User: The target is a bacterial AFP-like domain-containing protein.

Target sequence: MGEISYGPTENEEPSLQYRCSLYVAQDMKTREIFTKENLSAIRPGLGLPPKYFDMVVGGRVNQDVQKGTAVKWEILK

Starting minibinder: HHLSKQQRRVRRVLQRLFRRFLRRQARRFPKHIKKMRDIAETQTENAAETGMSVKQAKRKYRKLSRLQIAFGKDMVAADKKAAKGLKHHQ

Reply: All structures and effects described here are computed, not measured in experiments.

User: Binder Thr42 rests against target Gly59. What does T42N do?

Reply: The change is predicted to be neutral, so the starting design remains the reference. Asn42 keeps the Gly59 contact, suggesting that either small polar side chain fits.

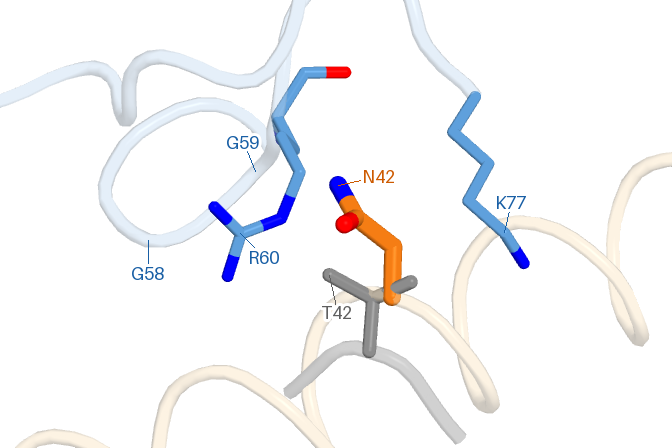
T42N near target Gly58, Gly59, Arg60 and Lys77, with the old side chain gray, the new one orange and target residues blue. Dashes in these pictures mark polar contacts in a single prediction; the text counts only contacts that most of the models share.

User: In helix 2, Lys35 hydrogen-bonds to the backbone of target Trp73 and Leu76. What about K35S?

Reply: It is predicted to be strongly deleterious, and no reliable binding arrangement emerges. Serine is probably too short to reach those backbone groups.

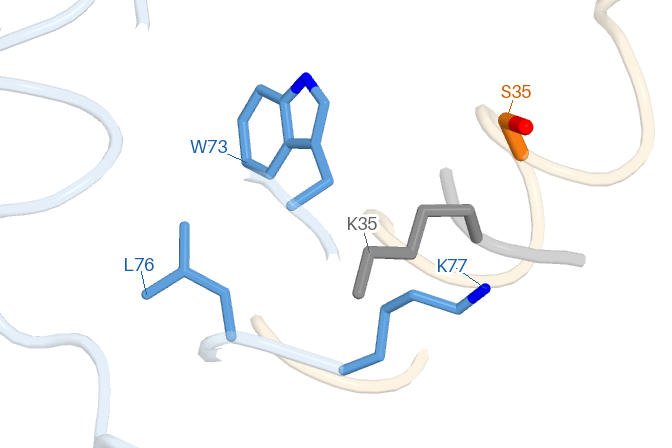
K35S beside target Trp73, Leu76 and Lys77.

User: In helix 3, Lys63 forms a salt bridge with target Asp54, and Met75 lies against target Trp73. How does K63R with M75Q fare?

Reply: The pair is predicted to improve binding and becomes the reference. Arg63 keeps the salt bridge, while Gln75 only grazes Trp73. These contacts don't explain the gain, and neither change can be credited alone.

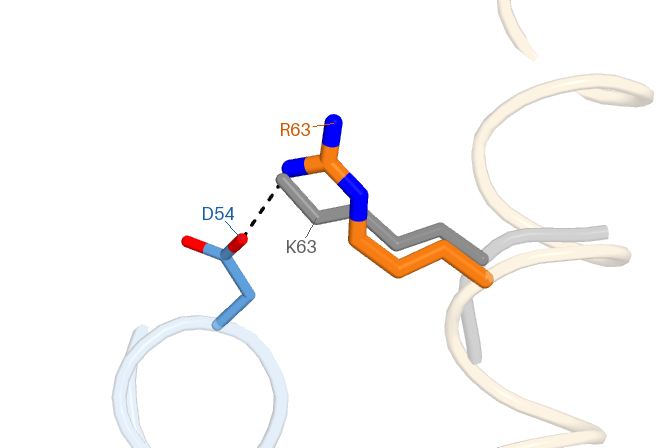
K63R beside target Asp54.

User: Leu64 and Leu67 both contact target Met55, and Leu67 also meets Asp54. What happens with L64R and L67K?

Reply: This mutant is predicted to impair binding severely and cannot be placed on the target with confidence. Charged side chains probably make poor neighbors for the nonpolar Met55.

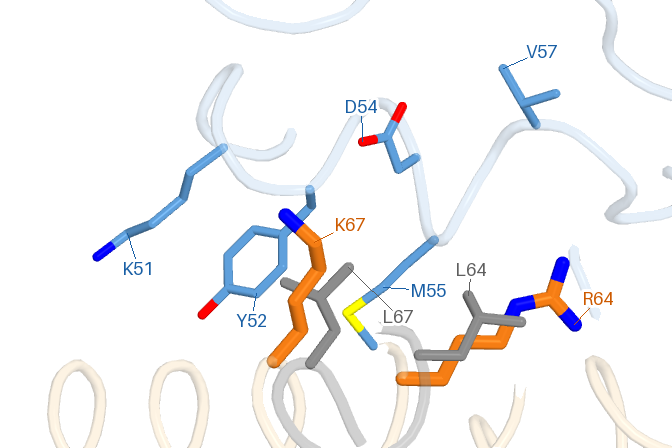
L64R and L67K with target Lys51, Tyr52, Asp54, Met55 and Val57.

User: And L64G with L67K, at the same leucines around target Met55?

Reply: Again the prediction is strongly deleterious, with no dependable pose. Glycine removes a packing side chain and may loosen the helix, though the shared L67K could account for both results.

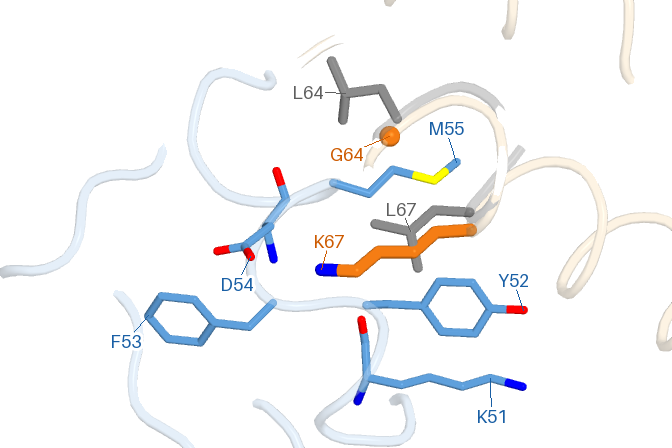
L64G and L67K overlaid on the reference pose, with target Lys51, Tyr52, Phe53, Asp54 and Met55.

User: Gln43 hydrogen-bonds to the backbone of target Met55 and Val57, while Gln68 touches Met55. What of Q43E plus Q68N?

Reply: Together they are predicted to impair binding greatly, leaving the pose uncertain. Glutamate cannot donate hydrogen bonds to backbone carbonyls as glutamine can, which may matter, but the shorter Asn68 could also contribute.

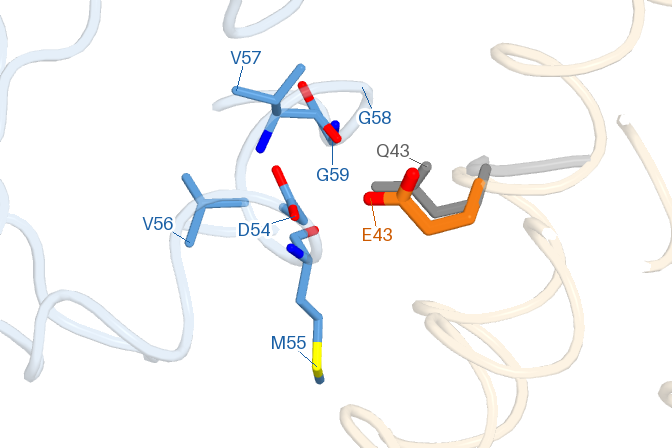
Q43E overlaid on the reference pose, along target Asp54 through Gly59.

User: Gln75 just brushes target Trp73. How does Q75L compare?

Reply: It is predicted to be highly deleterious. Leu75 finds no lasting contact, and binder Thr42 loses a contact it has with target Arg60 in the reference. The binder may shift, but the local contacts don't explain so large an effect.

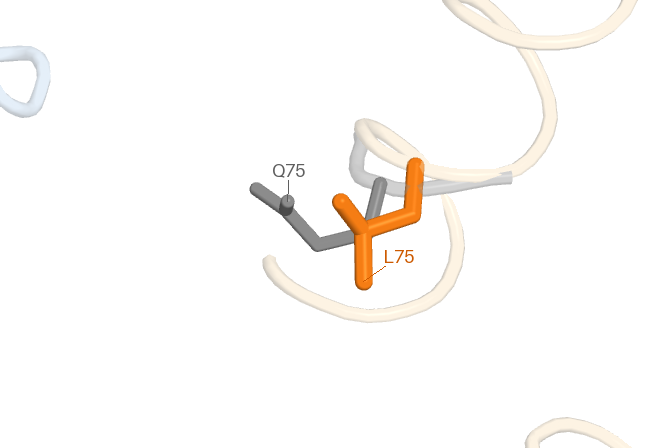
Q75L with the old binder laid onto the new pose and no target residue close enough to draw.

User: Ile39 sits against target Met55 and Trp73. Asp74 forms a salt bridge with target Lys51 and a hydrogen bond with Tyr52. What do I39E and D74F do?

Reply: A large impairment is predicted, with no convincing pose. Putting charge on a hydrophobic patch and removing polar bonds could each be costly.

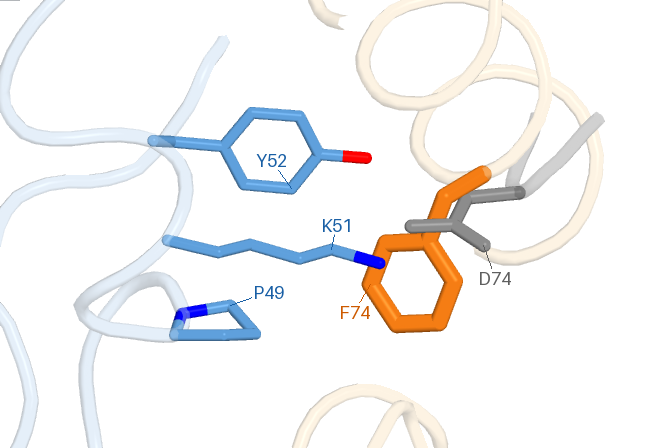
D74F overlaid on the reference pose, near target Pro49, Lys51 and Tyr52.

User: What about K35A with D74V, changing the partners of target Trp73 and Leu76, and of Lys51 and Tyr52?

Reply: The combination is predicted to be strongly deleterious, and the binder's placement is unresolved. Neither new side chain can form hydrogen bonds, so two polar anchors are probably lost.

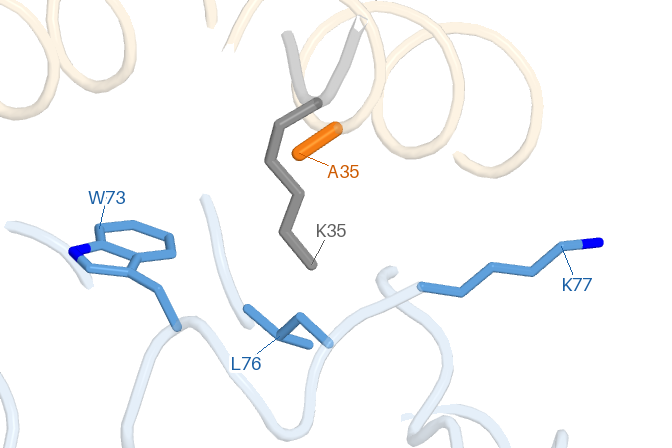
K35A overlaid on the reference pose, near target Trp73, Leu76 and Lys77.

User: Binder Lys60, in helix 3, has no consistent target contact. What does K60R do?

Reply: This change is predicted to be beneficial and joins K63R and M75Q in the reference. Binder Arg60 hydrogen-bonds to the backbone of target Asp54 and Val57. Its broad guanidinium group can probably bridge carbonyls that lysine's single amine does not hold.

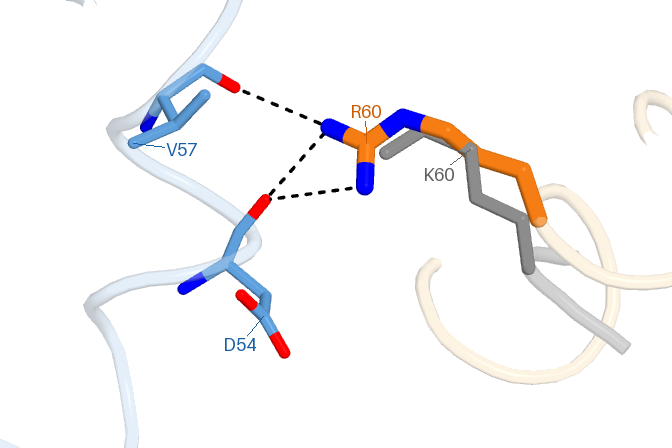
K60R beside target Asp54 and Val57.

User: Gln68 contacts target Met55, and Gln75 skims target Trp73. How about Q68W with Q75V?

Reply: Binding is predicted to be much impaired. Trp68 reaches Met55 and Trp73, and binder His32 and Met36 also engage Trp73. However, Val75 has no stable partner, and binder Ile39 and Leu64 lose Met55. The bulky ring may displace better packing, though its effect isn't isolated.

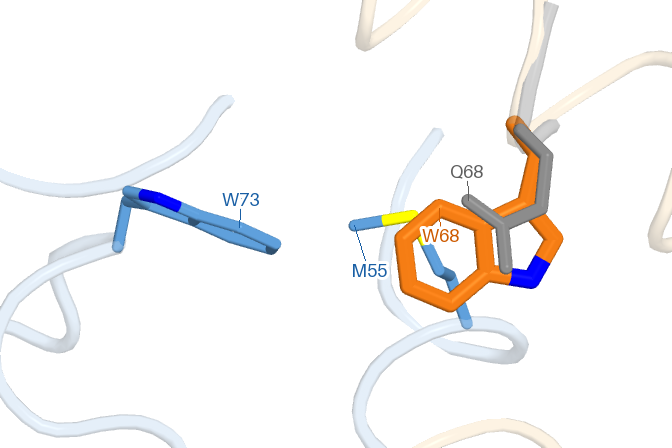
Q68W with target Met55 and Trp73.

User: What does I39S do to the helix 2 contact with target Met55 and Trp73?

Reply: It is predicted to be deleterious. Ser39 makes only glancing contact with target Met55 and Lys77, suggesting that this position needs more nonpolar bulk.

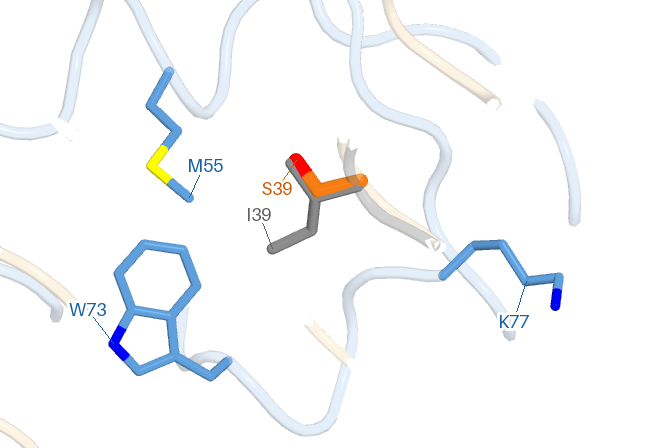
I39S with target Met55, Trp73 and Lys77.

User: Binder Arg60 bonds to the backbone of target Asp54 and Val57. What about R60N?

Reply: The mutant is predicted to impair binding sharply and has no trustworthy pose. Asparagine can donate hydrogen bonds but likely falls short of these partners.

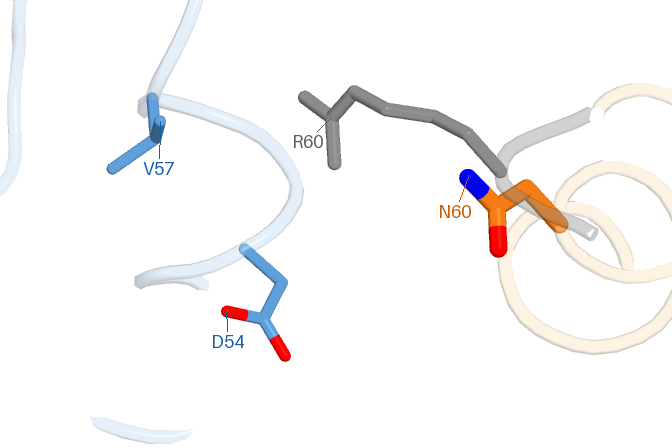
R60N beside target Asp54 and Val57.

User: Gln68 lies against target Met55. How does Q68M fare?

Reply: It is predicted to improve binding and is carried into the reference. Met68 touches the same residue, so the gain plausibly comes from matching Met55 with a flexible, nonpolar side chain of about glutamine's size.

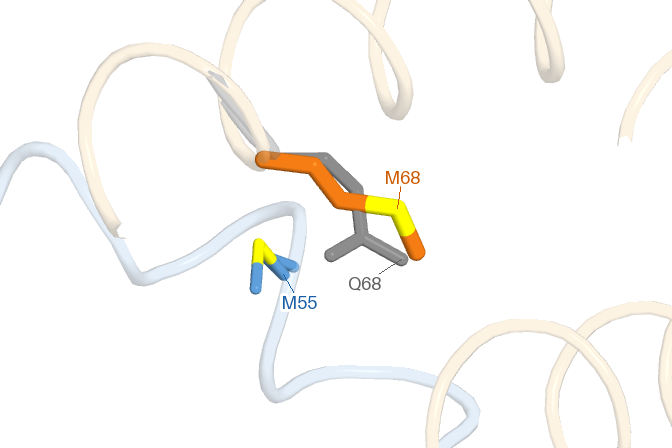
Q68M beside target Met55.

User: Arg63 pairs with target Asp54, and Asp74 with target Lys51 and Tyr52. What follows from R63A plus D74A?

Reply: A strongly deleterious effect is predicted, without a well-defined complex. Both salt bridges are removed, and this mutant cannot show which matters more.

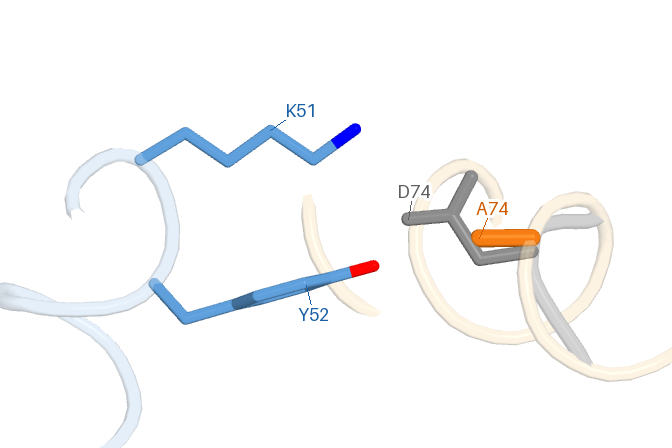
D74A overlaid on the reference pose, near target Lys51 and Tyr52.

User: And R63I alone, at the salt bridge to target Asp54?

Reply: That is predicted to be neutral, so the reference keeps Arg63. Ile63 hardly reaches Asp54, and binder Met68 loses its contact with target Met55. This salt bridge seems dispensable, which points toward D74A in the previous mutant.

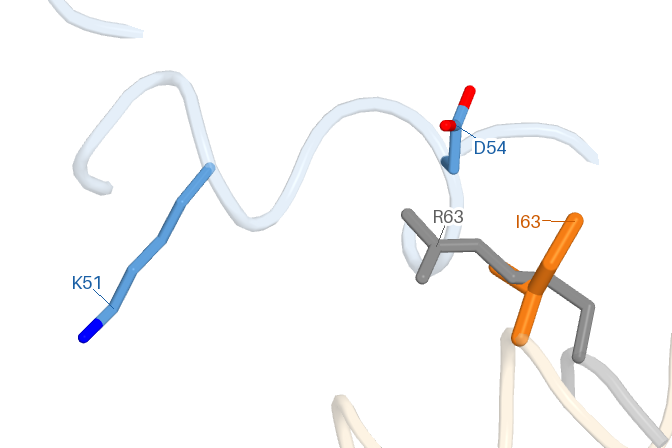
R63I with target Lys51 and Asp54.

User: Thr42 meets target Gly59 and Arg60, while Phe71 nestles against target Tyr52, Met55 and Trp73. What about T42Y with F71W?

Reply: The pair is predicted to impair binding severely. Trp71 keeps those packing partners, but Tyr42 only skims target Gly58, Leu76 and Lys77. Binder Lys35 loses its backbone hydrogen bonds, and binder Gln43 leaves Gly58. Extra bulk at either position may push helix 2 out of place.

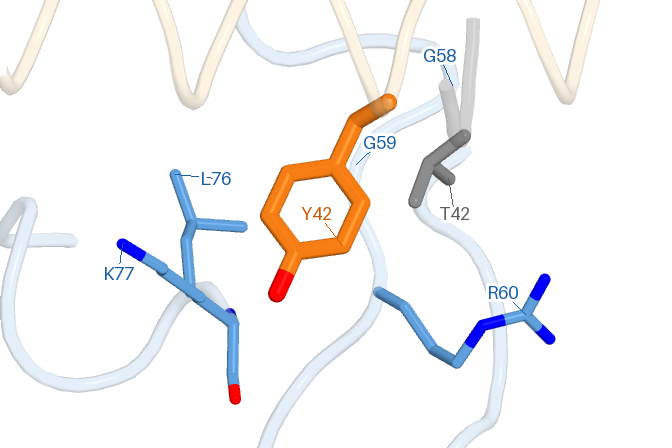
T42Y with target Gly58, Gly59, Arg60, Leu76 and Lys77.

User: Asp74 bonds to target Lys51 and Tyr52. What does D74F do by itself?

Reply: It is predicted to be highly deleterious. Phe74 merely brushes Tyr52, and binder Leu67 loses target Asp54. A need for the carboxylate would fit every mutant that replaces Asp74.

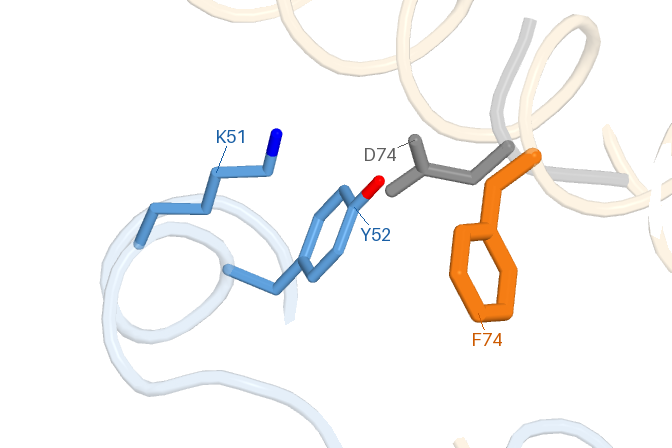
D74F beside target Lys51 and Tyr52.

User: In helix 2, Asn46 rests on target Gly58. How does N46L compare?

Reply: The prediction is a large impairment of binding. Leu46 keeps Gly58 and adds target Ile33, while binder Lys35 stops packing against target Trp73. The contacts don't clearly account for the size of the loss.

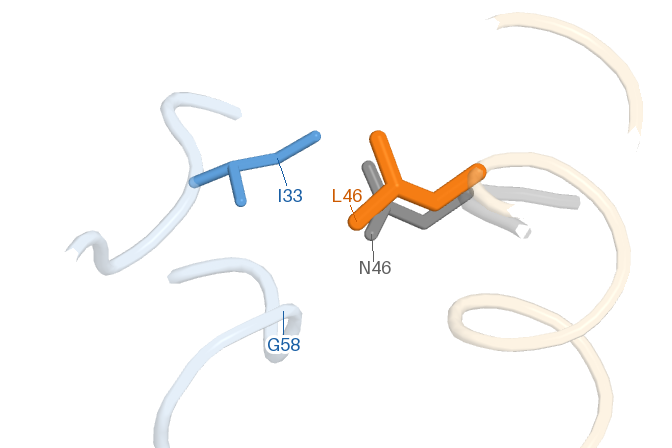
N46L with target Ile33 and Gly58.

User: Which design is best overall?

Reply: The reference carrying K60R, K63R, Q68M and M75Q, which is predicted to bind far better than the start and has a confidently modelled interface.

Its sequence: HHLSKQQRRVRRVLQRLFRRFLRRQARRFPKHIKKMRDIAETQTENAAETGMSVKQAKRRYRRLSRLMIAFGKDQVAADKKAAKGLKHHQ

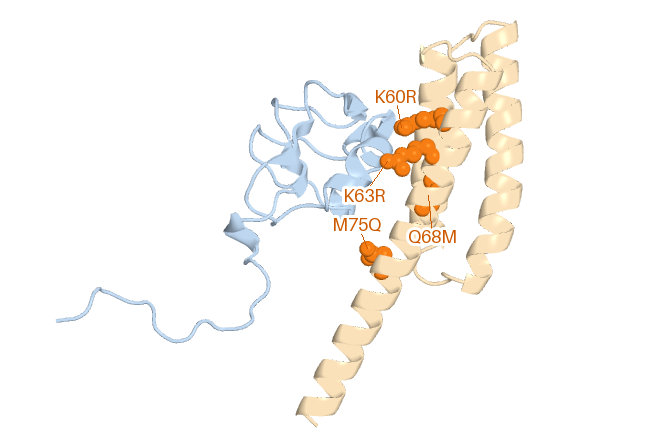
The final complex, with the target pale blue, the binder pale orange and side chains that differ from the start as orange spheres.

User: What does this target want from a binder?

Reply: The predictions favor nonpolar packing around target Met55 and Trp73, supplied by binder Ile39, Leu64, Leu67, Met68 and Phe71. Around that core, they favor long hydrogen-bond donors reaching the target backbone, namely binder Lys35, Arg60 and probably Gln43, along with Asp74 facing target Lys51 and Tyr52. Binder Glu49 pairs with target Arg60, but its importance is untested.

On the binder, position 63 tolerates isoleucine and position 42 asparagine. The predictions argue against shortening residues 35, 39 or 60, removing the charge at 74, or placing leucine at 46 or 75. Charges in the core and larger aromatics at 42, 68 or 71 also look unfavorable, though that evidence comes only from paired changes.